# Mutations in an antibody Fv against the addiction module toxin RelE

The target is the addiction module toxin RelE from the Parcubacteria group.

Target sequence: MRKIFPTGTFCRDVKRIVRRKRDISALYEIIEYLRIGKDIRLTSRPHKLQGKYEGCWECHIESDWILVWEYEDGGIVLARTGSHADLFE

Starting Fv, numbered sequentially along each chain: VH: EVQLVQSGAEVKKPGESLRISCKGSGYDFTRKYISWVRQMPGKGLEWMGRIYPGDSDTNYSPSFQGHVTLSADKSISTAYLQWSSLKASDTAIYYCARSFRYIPSLFLSWGQGTLVTVSS VL: DIQMTQSPSSLSASVGDRVTITCRASQSDSNSLNWYQQKPGKAPKLLIYAATFLASGVPSRFSGRLSGTDFTLTISSLQPEDFATYYCQQVYNNIVTFGQGTKVEIK

In silico complex, binder last:
Amino acid sequence: MRKIFPTGTFCRDVKRIVRRKRDISALYEIIEYLRIGKDIRLTSRPHKLQGKYEGCWECHIESDWILVWEYEDGGIVLARTGSHADLFE
Amino acid sequence: EVQLVQSGAEVKKPGESLRISCKGSGYDFTRKYISWVRQMPGKGLEWMGRIYPGDSDTNYSPSFQGHVTLSADKSISTAYLQWSSLKASDTAIYYCARSFRYIPSLFLSWGQGTLVTVSS
Amino acid sequence: DIQMTQSPSSLSASVGDRVTITCRASQSDSNSLNWYQQKPGKAPKLLIYAATFLASGVPSRFSGRLSGTDFTLTISSLQPEDFATYYCQQVYNNIVTFGQGTKVEIK
């Protein structure tokens, strides 16, 4: 099992998603899978990022909803979550 | 294993310059913040500032701005804390501490400390 | 306020006692609230992060809580190895601030 380190920006991103009335349980399910090491390749298409988020991973929660995280010190740093527009534009 | 190894104790006189070091190993040095923390004899912890060695982005506590210089040499995974002119009030233990790039205030691992003694 | 208000500054307790240390945070943002443990002659060690999360290797007798701006550390059953000084930490306007410390001594 891995430690979860939410960033301040990630917490603000979650608040935005809640205000937009999206089902946050889908996000927490994927985070739990990452925490316990469950394979998400078939459901969420994880891949490594380049550029601004080099060293981070991205996966898909639902349509136009992504999670960005980094593996560090045997744990998981939750960097960002939201739409591509919110995170990359 | 992540380690931060600091340079040895220093005994200096007022007015002298000094640079102490913190060498990181077991992780990507360019992708973590290094902070410096002062602990004066018998006192608590004081954050001095931080540097991101990957791009040299540097932030100072207002109490230390202009009094010290933070730098890093990423080719040898080493961060530096430097004074141009030491004062007796600089007598303290100085720690370096490592943080995630996205949580720069979370001091995950610490160096062993460097005792700096400044006296005439 | 440049430093967090931390209380008590020292306490003496027996093995097995419940110990609580409190800091007044300048804001209720739990992500910026951490606890560190420092033993004599040693570097500080991360104990609690984001108000309530235990760092790796920290025993479950340690817990953190945030209620409003009251940021607390509890040791449910004090052990001999818990003899140390404890520091709270927050970040406000990109400035890291520590509490003044609480020295825990075992009777």

All structures and binding effects described here are predicted by computation, and none has been measured in a laboratory.

## 1. Heavy R101K

Can heavy R101K be ordered without fear of losing binding?

No, binding is predicted to drop. In the starting Fv, our first working design, heavy R101 in CDR-H3 forms a salt bridge with target E70, on a strand, and a hydrogen bond to the backbone of target E54, in a loop. Lysine keeps the positive charge but makes no lasting contact with the target. Charge alone therefore seems insufficient: arginine's longer reach and broad guanidinium group probably let it serve both partners at once. The working design keeps R101.

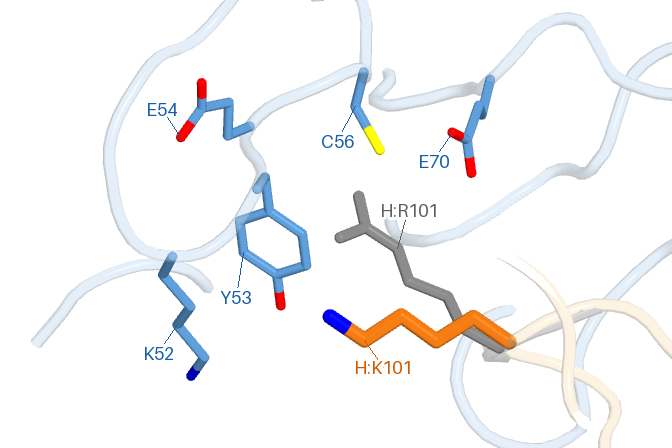
Heavy R101K near target E54 and E70, with the old side chain in gray, the new one in orange and target residues in blue. These views use one predicted model apiece and draw its polar contacts as dashes; the discussion ignores those that don't recur across predictions.

## 2. Heavy R101I

How does binding shift, if at all, with heavy R101I?

It shifts sharply downward in the prediction. Isoleucine is short, branched and nonpolar, so its side chain can replace neither the salt bridge to target E70 nor the hydrogen bond to target E54. The variant cannot be placed reliably on the target, which leaves no new contacts to interpret. The mutation is dropped.

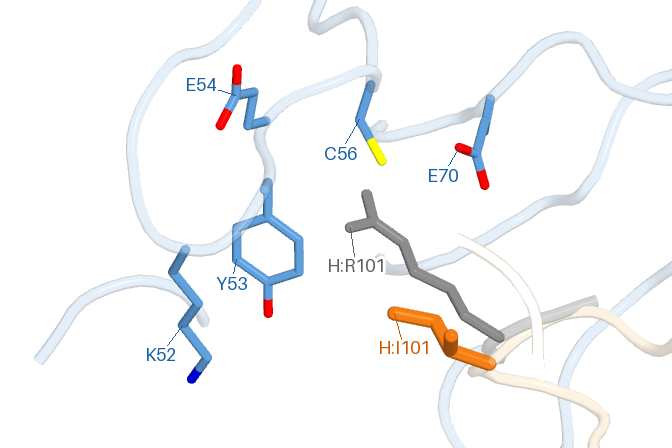
Heavy R101I laid onto the earlier design's pose, near target E54, C56 and E70.

## 3. Heavy R101H

Is heavy R101H likely to hurt the interaction with the target?

Yes, it is predicted to hurt it badly, and the variant's position on the target is uncertain. Histidine can form hydrogen bonds, but it is much shorter than arginine and mostly uncharged at neutral pH. It probably cannot span the gap between target E70 and the E54 backbone. Heavy R101 stays.

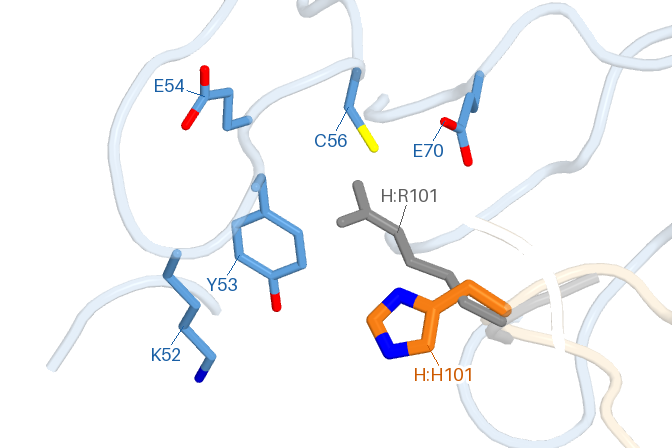
Heavy R101H shown with target K52, Y53, E54, C56 and E70.

## 4. Heavy I103L

Would heavy I103L help or hurt the interaction?

It is predicted to help. Heavy I103, in CDR-H3, rests against target F5 and T7, whereas leucine in this variant rests against T7 only. The contacts do not explain the gain. Leucine is just as large and nonpolar but branches farther from the backbone, which may let the loop settle more comfortably. Heavy I103L enters the working design.

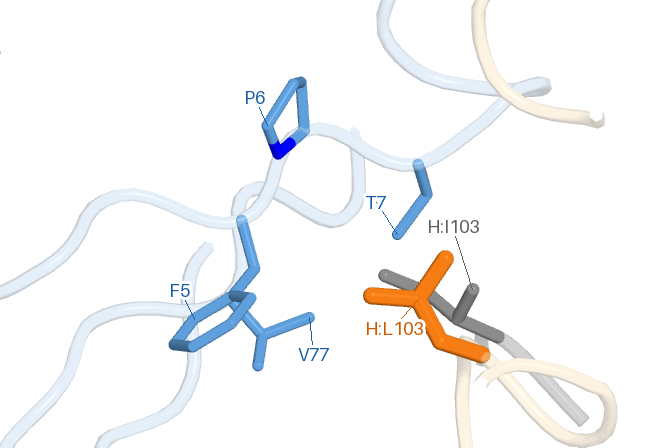
Heavy I103L beside target F5, P6, T7 and V77.

## 5. Heavy R101Y

Is heavy R101Y safe to order, as far as binding goes?

No, a large loss of binding is expected, and no dependable binding arrangement emerges. Tyrosine offers length and a hydroxyl group, but its ring is rigid and it has no positive charge for target E70. Together with the lysine, isoleucine and histidine results, this suggests that the site needs arginine's combination of charge, reach and hydrogen-bond donors. The working design is unchanged.

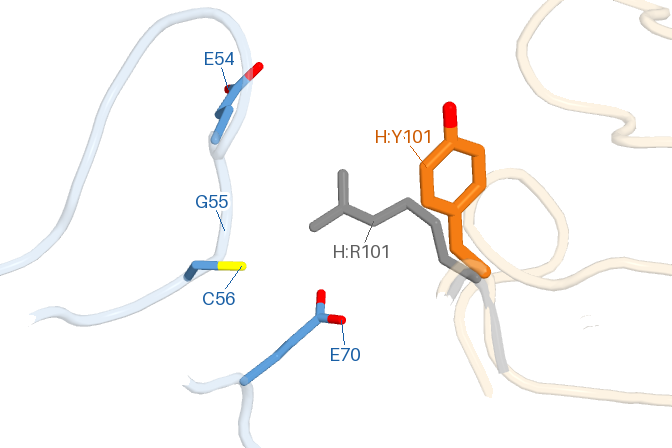
Heavy R101Y laid onto the earlier design's pose, near target E54, G55, C56 and E70.

## 6. Light D29E and light N31Y

Which way, if any, does binding shift with light D29E and light N31Y together?

Predicted binding shifts upward. Both positions lie in CDR-L1, facing a target helix. Light D29 only grazes target R12, while glutamate, one carbon longer, forms a salt bridge with target K15. Light N31 lies against target T7 and G8 and hydrogen-bonds to the P6 backbone. Tyrosine gives up that bond, but still covers T7 and G8, extends to C11 and hydrogen-bonds to R12.

An acid and a polar aromatic ring plausibly suit this positively charged helix, though the gain cannot be assigned to either mutation alone. Both join the working design.

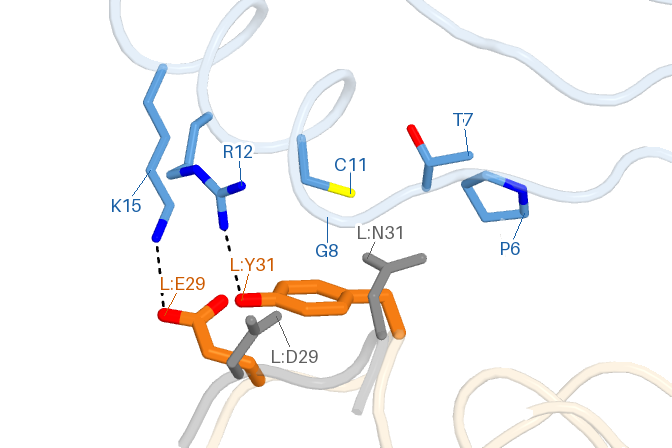
Light D29E and N31Y beside target T7, G8, C11, R12 and K15.

## 7. Heavy K32N

Should we expect heavy K32N to hurt the interaction?

No, the prediction is that it helps. Heavy K32, in CDR-H1, forms a salt bridge with target E72, which asparagine merely brushes. Elsewhere, heavy R101 now presses against target E70, and light Y49 against target I4. The smaller residue may let the Fv seat more closely, and an exposed salt bridge can be worth little because both charges must shed water to form it. Heavy K32N is carried forward.

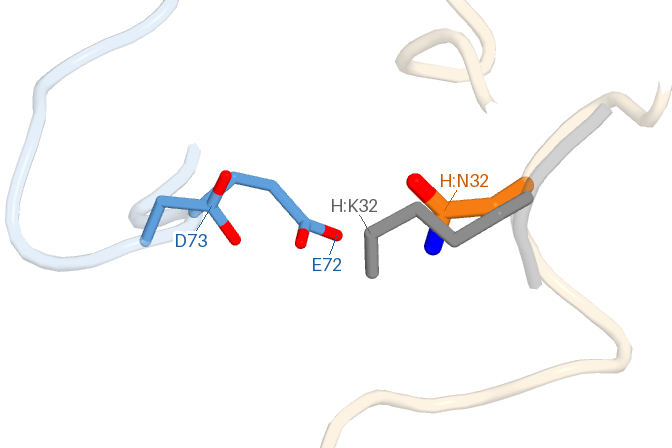
Heavy K32N next to target E72 and D73.

## 8. Light Y31R

Does light Y31R help or hurt?

It hurts predicted binding. Light Y31 covers target T7, G8 and C11 and hydrogen-bonds to R12. Arginine loses these contacts and brings its positive charge close to target K15, while light Y49 no longer nestles against target I4. Lost packing and charge repulsion are both likely contributors. The working design retains Y31.

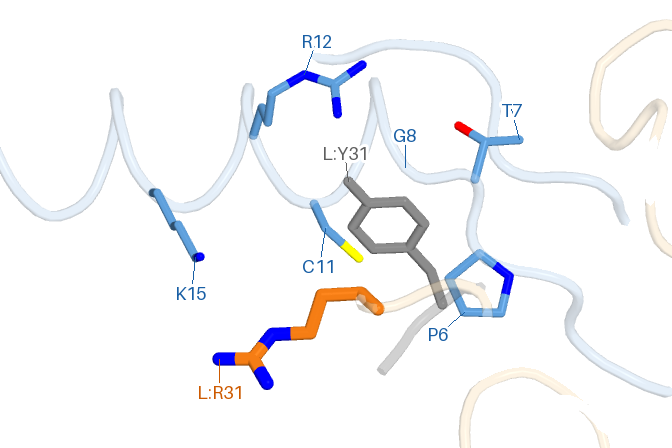
Light Y31R with target T7, G8, C11, R12 and K15.

## 9. Heavy F100R and heavy Y102F

Can heavy F100R and heavy Y102F be ordered together without risking binding?

No, binding is expected to fall steeply. In the working design, these CDR-H3 rings flank heavy R101. Heavy F100 sits against target F5, E72, D73 and V77, and heavy Y102 against target C56, E70, V77 and A79.

The variant has no trustworthy placement on the target. Arginine might seem a match for E72 and D73, but it removes a ring from the nonpolar surface of F5 and V77. Phenylalanine at heavy 102 keeps its ring and loses the hydroxyl. Either change could be responsible, and neither is kept.

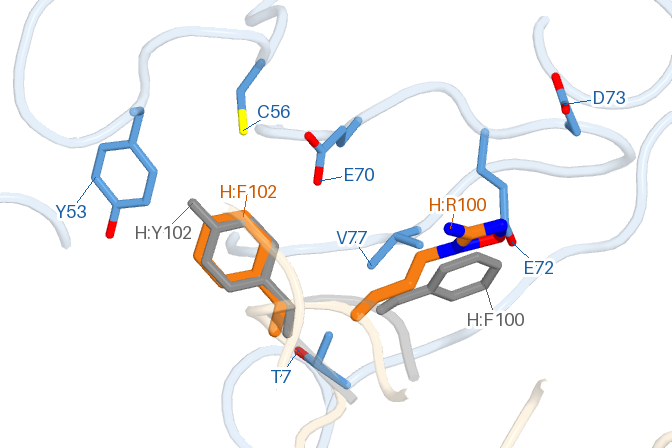
Heavy F100R and Y102F among target C56, E70, E72, D73 and V77.

## 10. Heavy Y102N

What shift in binding, if any, comes with heavy Y102N?

The predicted shift is downward. Asparagine hydrogen-bonds to target E70 but gives up tyrosine's packing across C56, E70, V77 and A79. Heavy R31 gains a salt bridge with target E70, and light Y49 loses its packing against target I4. The new polar contacts apparently do not repay the loss of a broad ring on a largely nonpolar patch. Heavy Y102 remains.

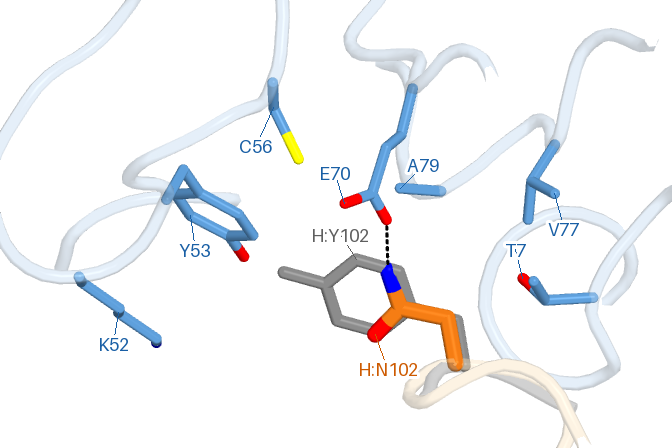
Heavy Y102N facing target C56, E70, V77 and A79.

## 11. Heavy Y102H

Is the interaction likely to suffer from heavy Y102H?

Yes, it is predicted to weaken. Histidine hydrogen-bonds to target E70 and still leans on V77, but it does not cover C56 or A79 as tyrosine does. Heavy R101 also loses its packing against target E70. A smaller, more polar ring seems to fill only part of the space, so the mutation is set aside.

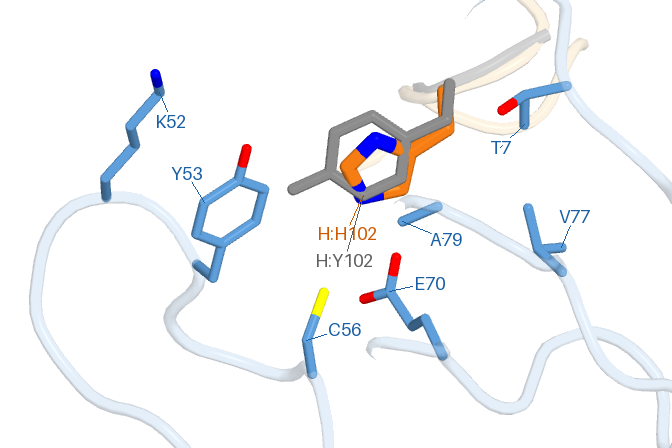
Heavy Y102H shown with target C56, E70, V77 and A79.

## 12. Heavy Y102T

Would heavy Y102T help or hurt the interaction with the target?

It is predicted to hurt a great deal. In place of tyrosine's broad contact, threonine only skims target T7, E70 and V77. Packing is also lost between heavy R101 and target E70, heavy L108 and target F5, and light Y31 and target T7. Heavy R31 gains a salt bridge with target E70 and light Y31 meets target K15, but these do not compensate.

Changes across both chains suggest that heavy Y102 helps set how the whole Fv sits. Threonine, which neither fills the patch nor bonds to E70, fares worse than asparagine or histidine. The working design keeps tyrosine.

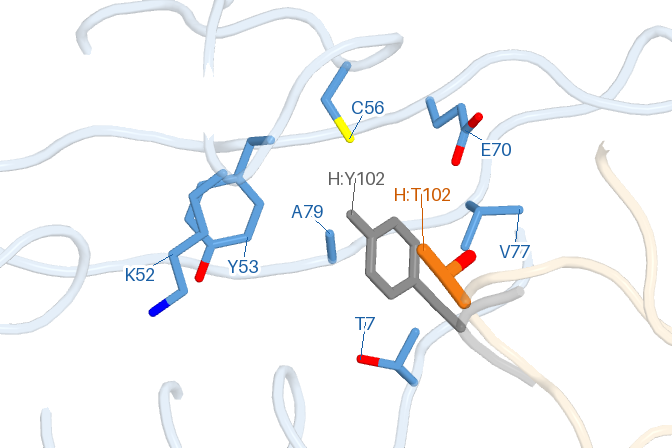
Heavy Y102T near target T7, C56, E70, V77 and A79.

## 13. Heavy F100W and heavy R101L

Can heavy F100W with heavy R101L be ordered without worry about binding?

No, predicted binding drops heavily, and where the variant would sit is unclear. Leucine cannot reproduce heavy R101's salt bridge to target E70 or its hydrogen bond to the E54 backbone. Given the earlier substitutions there, this alone could account for the loss. Tryptophan might also crowd the space that heavy F100 occupies by target F5 and V77, but its separate effect is unknown. Both mutations are discarded.

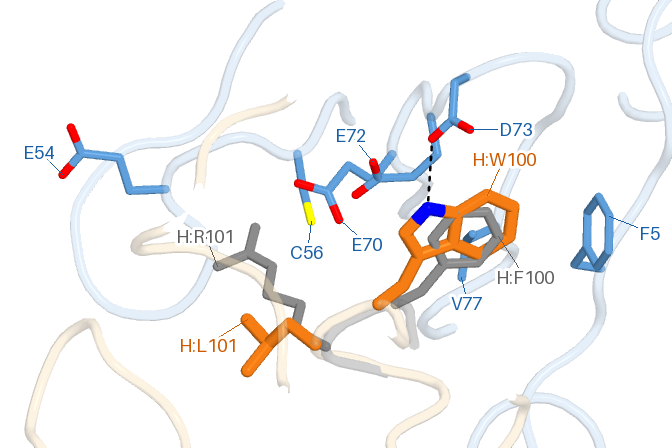
Heavy F100W and R101L with target F5, E54, E70, E72, D73 and V77.

## 14. Heavy R98Y

Does binding shift with heavy R98Y, and if so, how?

It is computed to shift far downward. Heavy R98, at the base of CDR-H3, forms a salt bridge with D73 in a target loop. Tyrosine loses it and makes only glancing contact with target E72. Packing also disappears between heavy F100 and target D73, heavy R101 and target E70, and light Y49 and target I4, although heavy R31 gains a salt bridge with target E70.

Compared with heavy K32N, this shows how unequal salt-bridging residues can be. Heavy R98 probably positions the neighbouring loop residues as well as pairing with D73, and it stays in the working design.

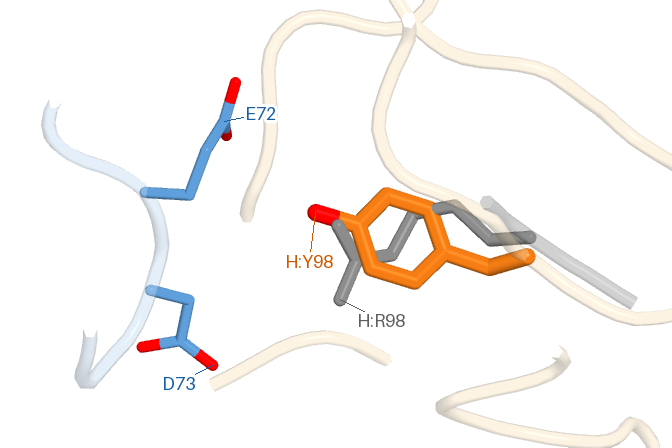
Heavy R98Y beside target E72 and D73.

## 15. Light F53L

Is light F53L likely to hurt the interaction?

No, predicted binding stays about the same. Light F53, in CDR-L2, lies against target P6, and leucine does too. Light Y49 loses its packing against target I4, with no evident overall cost. The proline contact seems to need a nonpolar side chain, not necessarily an aromatic one. With no gain, the working design keeps F53.

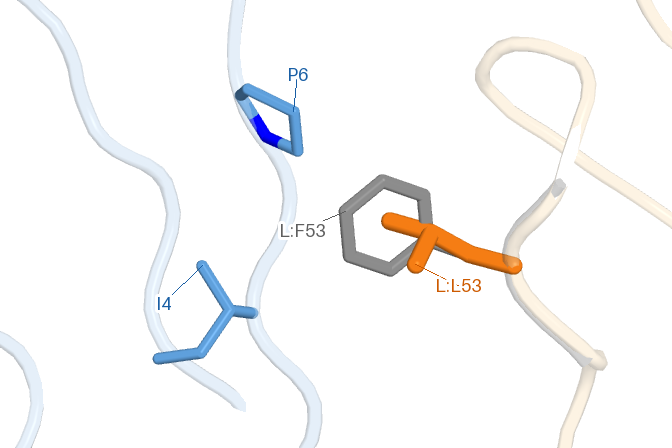
Light F53L next to target I4 and P6.

## The final design and what RelE asks of a binder

The best design carries heavy K32N, heavy I103L, light D29E and light N31Y. It is predicted to bind far better than the starting Fv, and its interface is modelled with confidence.

Final sequence: VH: EVQLVQSGAEVKKPGESLRISCKGSGYDFTRNYISWVRQMPGKGLEWMGRIYPGDSDTNYSPSFQGHVTLSADKSISTAYLQWSSLKASDTAIYYCARSFRYLPSLFLSWGQGTLVTVSS VL: DIQMTQSPSSLSASVGDRVTITCRASQSESYSLNWYQQKPGKAPKLLIYAATFLASGVPSRFSGRLSGTDFTLTISSLQPEDFATYYCQQVYNNIVTFGQGTKVEIK

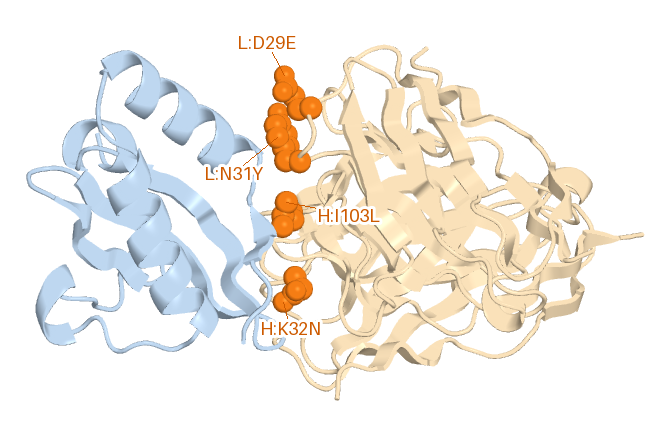
The whole final complex, with the target in pale blue, the binder in pale orange and side chains that differ from the start as orange spheres.

The predictions favor a CDR-H3 that meets the target's acidic residues with precisely placed arginines: heavy R98 for D73, and heavy R101 for E70 and the E54 backbone. Heavy R31 also engages target E54 in the final model. At heavy 32, asparagine is preferred to lysine, even at the price of a salt bridge.

The target's nonpolar surface calls for large, hydrophobic side chains. Heavy Y102 covers target C56, V77 and A79, while heavy F100, never changed on its own, covers F5 and V77. Heavy L103, L106 and L108 all meet target F5 in the final model.

On the light chain, the predictions favor the pairing of E29 and Y31 against the helix bearing target R12 and K15. Light Y49 and L54 hydrogen-bond to target I4 and K3, though neither was varied, and light 53 accepts phenylalanine or leucine against target P6.

The changes to avoid, on these predictions, are replacing heavy R101 even with lysine, giving up heavy R98, trading heavy Y102 for a smaller polar residue, and putting a positive charge at light 31 beside target K15.